# Replacements in a minibinder against a DUF433 domain-containing protein

A histidine supplied the only aromatic ring in this site on a DUF433 domain-containing protein. The rest of the largely helical surface was mostly aliphatic, with an aspartate, an arginine and a few hydroxyl groups mixed in. All structures and binding effects described here were predicted by computation, and none was measured.

Target sequence: MVADDRITFNPLQCGGRPCVRGMRIRVSDVLDLLAAGLSHADVVAELPDLEPADVVACLRYASALTARPEAAA

Starting minibinder, 75 residues: MSERERRIVRIIRRAANEYRRRRGEPPASDAEVARLVRAQGTLADWLLDQGISEEESIAAVTVLVTYHLERERAQ

Computed backbone of the complex, before any changes:
């Protein structure tokens, strides 16, 4: 089940981590780029299949994980 | 400063402080906050533009700060 409308789960494709809209782009891939200093526009330029709303979805999903005890790590 | 800019700074400061709190560190300095605003301010501004609550924006930016700083520490 997709927690956000853009976050999909495919344990066979993402090693049990969420991906974006069924693509081979993991939420962590997006977060790594943002952490490296890329803006949301830069991330979309780097991964052209992404949309700006995908970046929002990744961040909302990840933030929800940190709010849950089982997501600490 | 504008209302929007104040919210952005608040989001960044609270995210940085949350990260440091989890590590047992003192709150982020004004200099660190200013640096993080330069790095993350466009993202925080964009999150507000998307209608993300301040609380969710803080949590999201905390995740990003964590990813960034932990990657640097691993190297």
């Amino acid at each position: 089940m997709v927690a956000d409308d853009r976050i999909t789960f495919n344990p066979l494709q993402c090693g049990g981590r969420p991906c974006v809209r069924g693509m081979r782009i993991r939420v962590s891939d997006v977060l790594d780029l943002l952490a490296a200093g890329l803006s949301h526009a830069d991330v979309v330029a780097e991964l052209p299949d992404l949309e700006p709303a995908d970046v929002v979805a990744c961040l909302r999903y990840a933030s929800a994980l940190t709010a849950r005890p089982e997501a600490a790590a | 400063m504008s209302e929007r800019e104040r919210r952005i700074v608040r989001i960044i400061r609270r995210a940085a402080n949350e990260y440091r709190r989890r590590r047992g560190e003192p709150p982020a300095s004004d200099a660190e906050v200013a640096r993080l605003v330069r790095a993350q301010g466009t993202l925080a501004d964009w999150l507000l533009d998307q209608g993300i609550s301040e609380e969710e924006s803080i949590a999201a930016v905390t995740v990003l700060v964590t990813y960034h700083l932990e990657r640097e520490r691993a190297q």

From helix 2 of the binder, Trp46 lay against target His40, Pro52, Val55 and Val56, and Leu43 against target Leu34 and Leu59. Helix 3 ran from a salt bridge between binder Glu56 and target Arg60 to a hydrogen bond between binder His68 and the backbone of target Ala35. Each mutant was made from and compared with the template, meaning the best design up to that point.

## Aromatic and aliphatic contacts of helices 2 and 3

W46F, in helix 2, was predicted to be neutral, and the template kept its tryptophan. Phenylalanine covered the same target residues, His40, Pro52, Val55 and Val56, which suggested that a smaller aromatic ring could serve this mostly nonpolar patch.

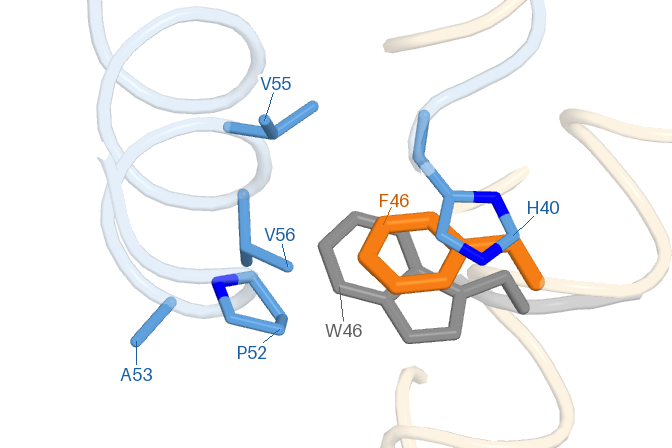
W46F beside target His40, Pro52, Val55 and Val56, with the old side chain in gray, the new one in orange and target residues in blue. In every panel, a dashed line is a polar contact in that particular model; a bond that most other predictions lack is treated as absent in the text.

Y67F, in helix 3, left the expected affinity about the same and was not retained. Tyrosine had rested on target Ser28, Leu31 and Asp32, whereas phenylalanine met Leu31 and Ala35, and binder Ala60 lost its contact with target Leu59. The tyrosine hydroxyl apparently contributed little.

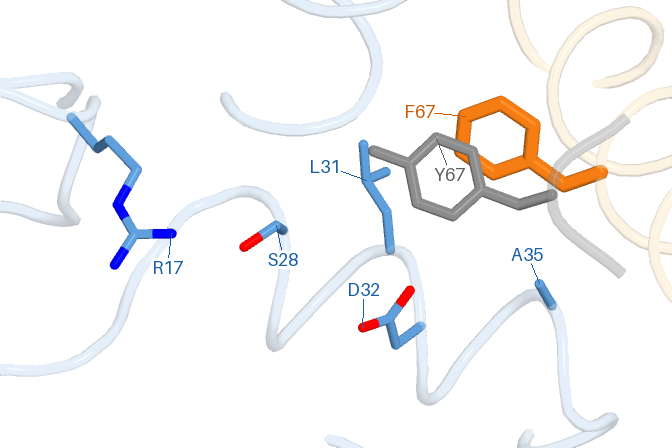
Y67F with target Ser28, Leu31, Asp32 and Ala35.

The double mutant R22Q and L43Y was disfavored by the calculation and set aside. Binder Arg22, in helix 1, had only grazed target Thr66, while Leu43 had sat against target Leu34 and Leu59. The mutant could not be placed reliably on the target, so its contacts were unknown. Tyrosine may have been too bulky for that spot, but neither replacement was tested alone.

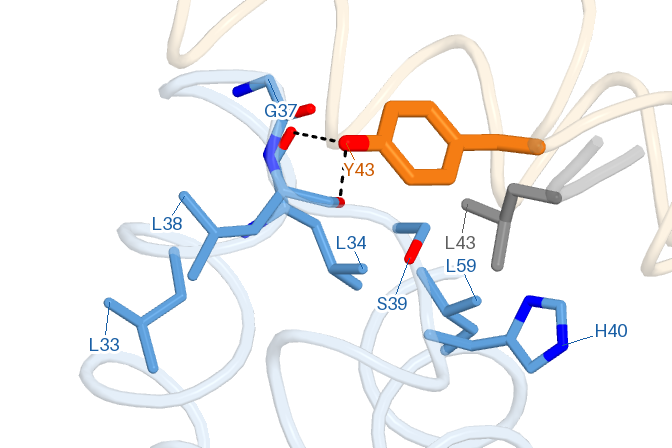
L43Y among target Leu34, Ser39, His40 and Leu59.

## Helix 3 along target Leu31 to Ala36

R71K, near the end of helix 3, was predicted to be neutral, so arginine stayed. It had been at the fringe of target Asp32 and Ala36, and lysine just reached Ala36. Exchanging one positive side chain for another in so loose a contact plausibly changed little.

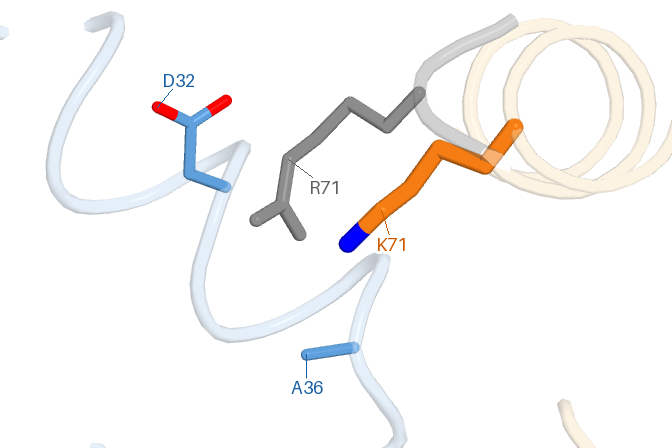
R71K near target Asp32 and Ala36.

Y67R was expected to enhance affinity greatly, and this mutant became the template. Arginine preserved the packing on target Leu31, gave up that on Ser28, and formed a salt bridge with Asp32, which tyrosine had merely leaned on. A flexible hydrocarbon stem with a positive tip suits a leucine lying next to a carboxylate. The gain could have come from the charge pair, from removal of a rigid aromatic ring, or from both.

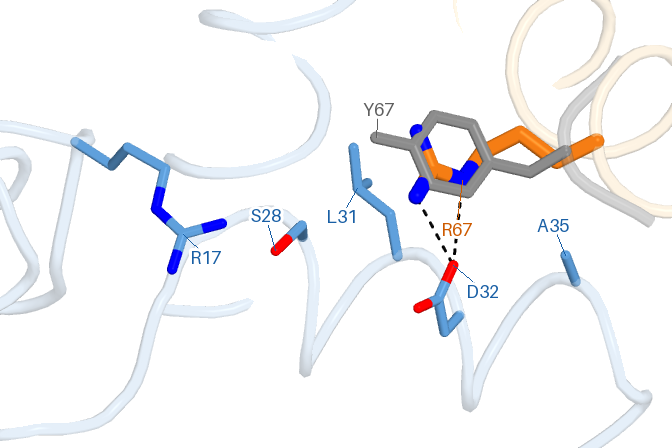
Y67R with target Ser28, Leu31, Asp32 and Ala35.

Q50V together with L64V was favored by the calculation, and both were carried forward. In helix 2, Gln50 had brushed target Val56, and Val50 made no lasting contact. In helix 3, Leu64 of the template had touched target Leu34 and Leu59, while Val64 touched Leu34 and Ala35, and binder Val63 now reached target Leu31. The shorter side chain may have let the helix settle differently, although the benefit could not be assigned to either replacement.

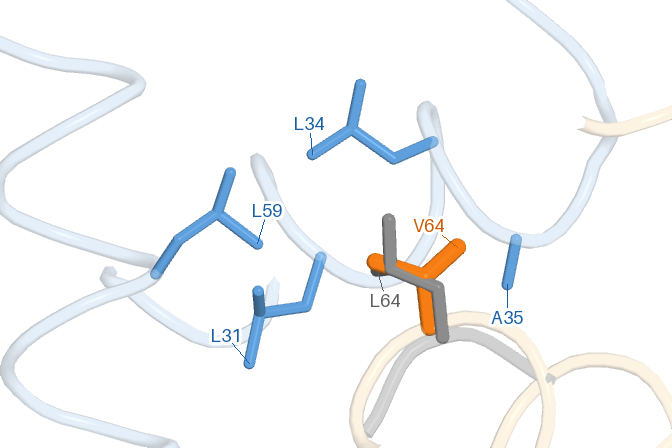
L64V with target Leu31, Leu34, Ala35 and Leu59.

H68M was predicted to be beneficial and joined the template. Histidine had both rested on target Ala35 and hydrogen-bonded to its backbone. Methionine kept only the packing, and the neighboring binder Arg67 added close contact with target Asp32. A flexible nonpolar side chain against the alanine methyl group seemed to be worth more than the hydrogen bond, perhaps because polar groups must shed water to enter an interface.

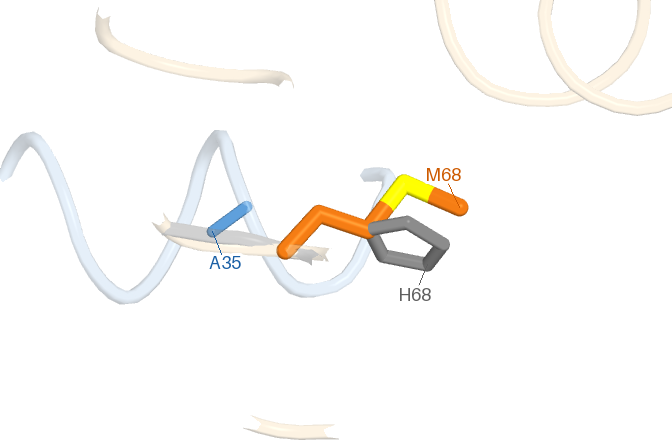
H68M beside target Ala35.

Combining A60G with R67V was predicted to be neutral, and neither was adopted. Binder Ala60 had packed against target Leu59, which glycine scarcely reached. Val67 retained contact with target Ala35 but lost Leu31 and the salt bridge to Asp32. Elsewhere, binder Leu47 met target Leu59, and the backbone of binder Ala59 hydrogen-bonded to target Ser63. These additions may have offset the losses, or part of the earlier gain at position 67 may have come simply from removing the ring.

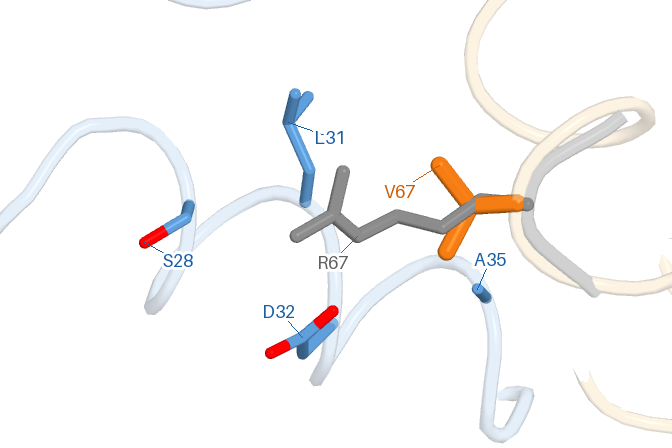
R67V with target Ser28, Leu31, Asp32 and Ala35.

## Helix 3 around target Ser63 and Thr66

A59Y was not expected to alter affinity appreciably, and the template was unchanged. Alanine had only skimmed target Ser63, whereas tyrosine extended to target Arg68 and Pro69. Those residues lay near the end of the target chain, outside the main site, where extra contact may have been worth little.

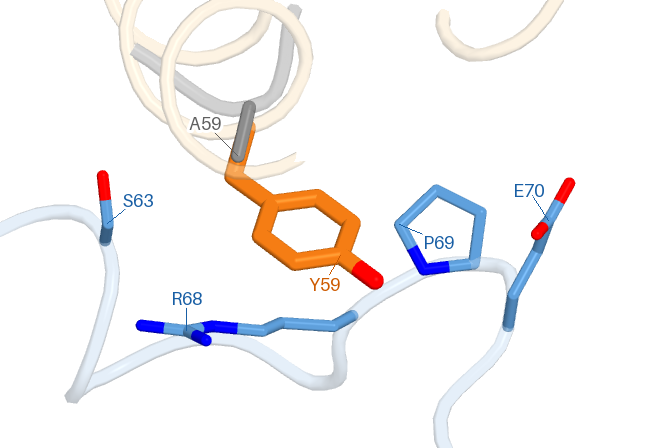
A59Y with target Ser63, Arg68, Pro69 and Glu70.

The mutant carrying I52M and V63E was predicted to be deleterious and was dropped. In the loop before helix 3, Met52 lay against target Arg60, which isoleucine had hardly reached, while binder Glu56 lost its packing there. Glu63 kept valine's contact with target Ala62 but traded Leu31 and Ser63 for packing and a hydrogen bond with Thr66. Binder Leu47 also gained target Leu59. Placing a carboxylate on a partly nonpolar surface may have cost more than the hydrogen bond returned, though the loop replacement could have shared the blame.

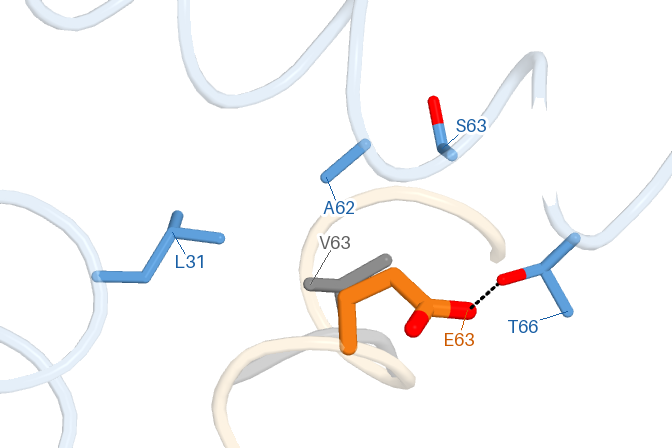
V63E with target Leu31, Ala62, Ser63 and Thr66.

## Binder positions 41 and 68, and target Ala35

G41I paired with M68Q was expected to reduce affinity, so the template stood. Position 41, in helix 2, had no persistent target contact as either glycine or isoleucine, although binder Thr42 picked up target Ser39. Glutamine lay on target Ala35 just as methionine had, so the contacts alone did not explain the result. A polar amide beside the alanine, or the loss of glycine's backbone freedom, could each have been responsible.

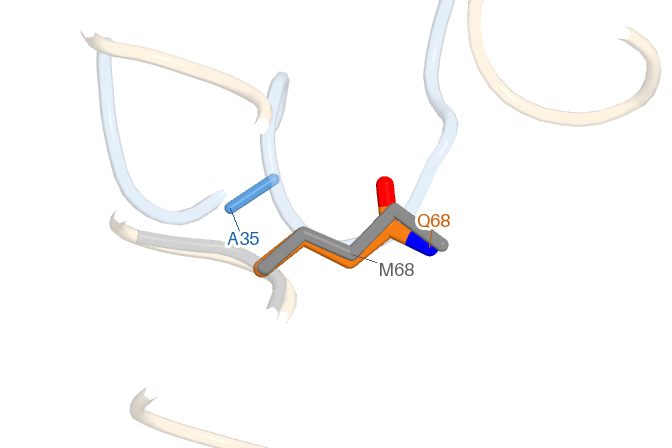
M68Q beside target Ala35.

G41L with M68R was also disfavored by the calculation and was not kept. Leu41 stayed clear of the target, while binder Arg68 packed against target Ala35 and hydrogen-bonded to its backbone, as histidine once had. Binder Thr42 gained target Ser39 and binder Arg67 gained target Ser28, but binder Glu56 lost its packing on target Arg60. The result fitted a preference for a nonpolar residue at position 68, with the caveat that both the glutamine and arginine mutants also lacked Gly41.

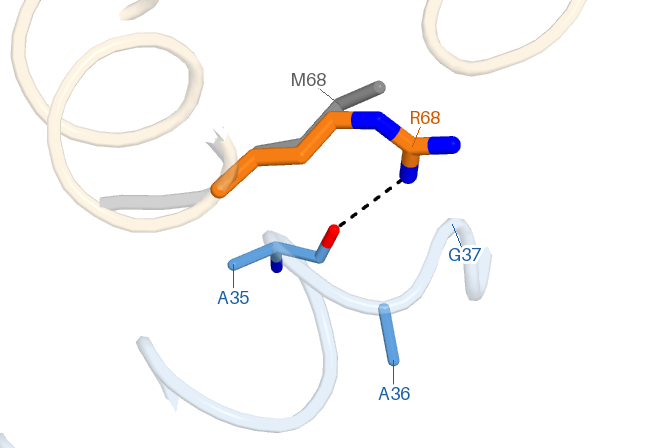
M68R with target Ala35, Ala36 and Gly37.

## Contacts with target Asp32, Leu59 and Arg60

I52D and V64L together were predicted to be strongly deleterious, and both were discarded. Asp52 made a salt bridge to target Arg60 in place of isoleucine's marginal contact, and Leu64 reached target Leu59 as well as Leu34. Binder Leu43 and Leu47 gained packing too. However, binder Trp46 lost the hydrogen bond to target His40 that it made in the template, binder Val63 left target Leu31, and binder Glu56 no longer packed on Arg60. The longer leucine may have shifted the helices, or the new carboxylate may have competed with Glu56.

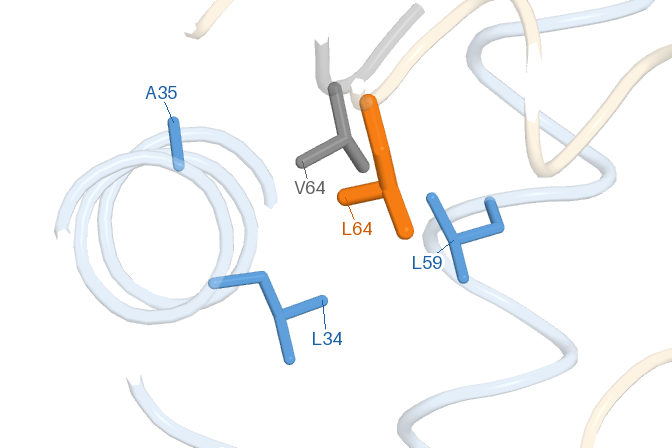
V64L with target Leu34, Ala35 and Leu59.

For R71H, the calculation showed no clear preference, and arginine remained. In this template, binder Arg71 lay against target Asp32 and formed a salt bridge with it, whereas histidine only skirted Asp32 and Ala35. That bridge appeared dispensable, possibly because binder Arg67 already paired with the same carboxylate.

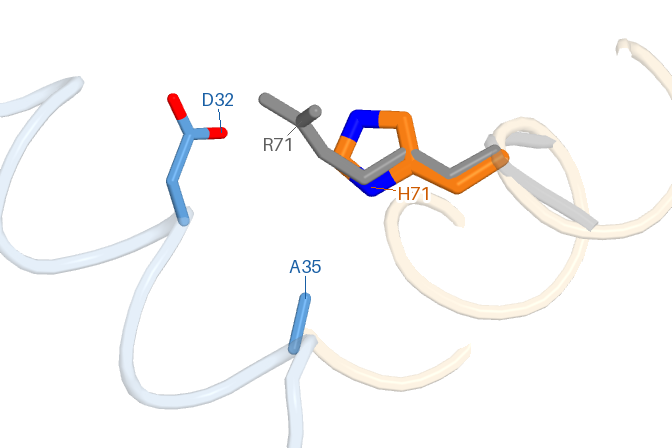
R71H near target Asp32 and Ala35.

R22P with A60R was expected to reduce affinity sharply and was rejected. Binder Arg22 had made only a glancing contact with target Thr66, and binder Ala60 had fitted against target Leu59. No dependable bound arrangement emerged for the mutant. Proline could have disrupted helix 1, and a long cationic side chain at position 60 could have crowded Leu59 or repelled target Arg60, but these remained conjectures.

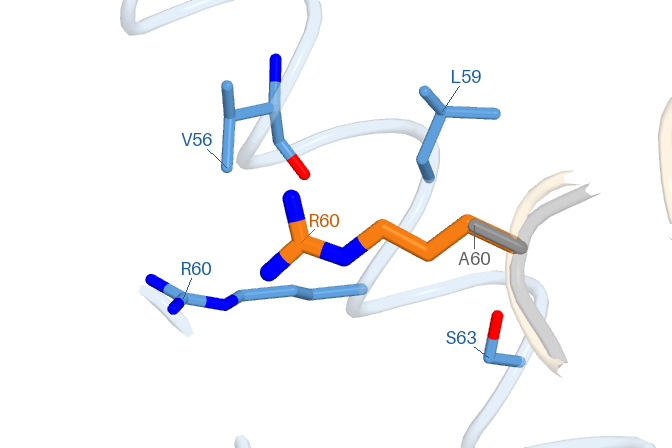
A60R, with the mutant laid onto the template's pose, near target Val56, Leu59, Arg60 and Ser63.

## Helix 2 and the following loop near target Val56

D49E plus I52V was predicted to be neutral and left the template as it was. Neither acidic residue at position 49 held a contact with the target, and Val52, like isoleucine, stayed at the margin of target Val56 and Arg60. Binder Glu56 and Arg67 lost packing on target Arg60 and Asp32, respectively, without evident cost. Both replacements were conservative and peripheral, which probably explained the tolerance.

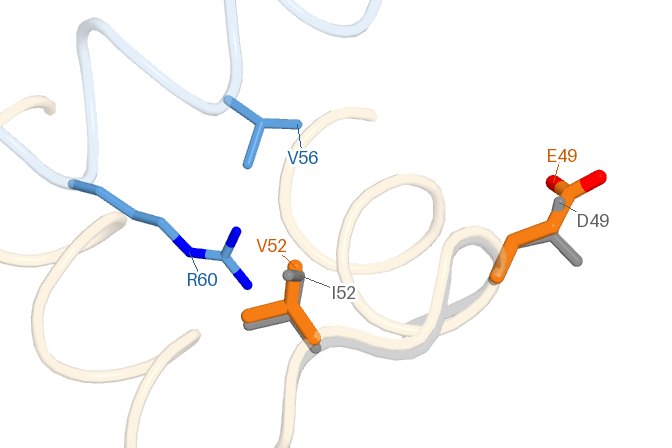
I52V and D49E with target Val56 and Arg60.

W46V was strongly disfavored by the calculation, and tryptophan was retained. The indole had hydrogen-bonded to target His40 and spread across His40, Pro52, Val55 and Val56, whereas valine reached only His40. Binder Arg67 also lost packing on target Asp32 and Ala35, and new contacts from binder Leu43, Val50 and Ile52 did not compensate. Since phenylalanine had been tolerated in the starting design, broad coverage of this patch probably mattered more than the hydrogen bond.

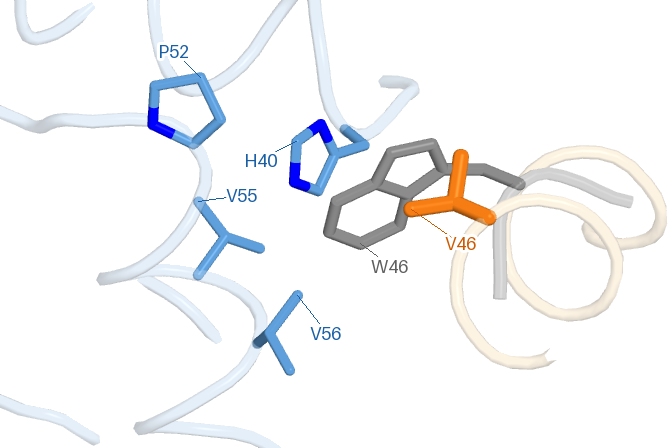
W46V with target His40, Pro52, Val55 and Val56.

## The interface as a whole

The best design of the series carried Q50V, L64V, Y67R and H68M. It was predicted to bind far better than the starting minibinder, and its interface was modelled with confidence.

Final sequence: MSERERRIVRIIRRAANEYRRRRGEPPASDAEVARLVRAQGTLADWLLDVGISEEESIAAVTVVVTRMLERERAQ

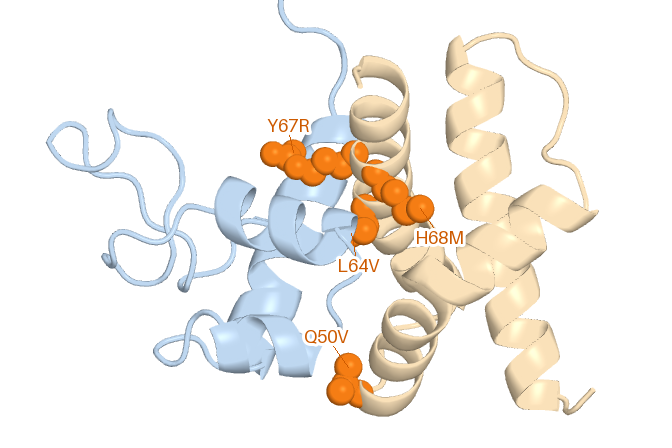
The whole final complex, with the target in pale blue, the binder in pale orange and the side chains from Q50V, L64V, Y67R and H68M as orange spheres.

On helix 2, the predictions favored an aromatic side chain at binder position 46 to cover target His40, Pro52, Val55 and Val56. On helix 3, they favored arginine over tyrosine at 67, beside target Leu31 and Asp32, although valine was tolerated there in company with A60G. They also preferred methionine to histidine at 68, against target Ala35. Compact nonpolar residues at binder positions 60, 63 and 64 appeared to suit the surface formed by target Leu31, Leu34, Leu59 and Ala62, but that evidence came entirely from double mutants.

Polar contacts bordered this packing. Binder Gln40 hydrogen-bonded to the backbone of target Leu34 and binder Glu56 paired with target Arg60, though neither position was varied. Binder Arg71 paired with target Asp32 but could give way to histidine without predicted loss.

The clearest thing to avoid was shrinking position 46 to valine. The calculation also disfavored pairs of replacements that included tyrosine at 43, arginine at 60, glutamate at 63, leucine at 64, or glutamine or arginine at 68, where the partner replacements at 22, 41 and 52 may have contributed. An added hydrogen bond or salt bridge did not guarantee better predicted affinity, and the favored design made its polar contacts while keeping the nonpolar fit intact.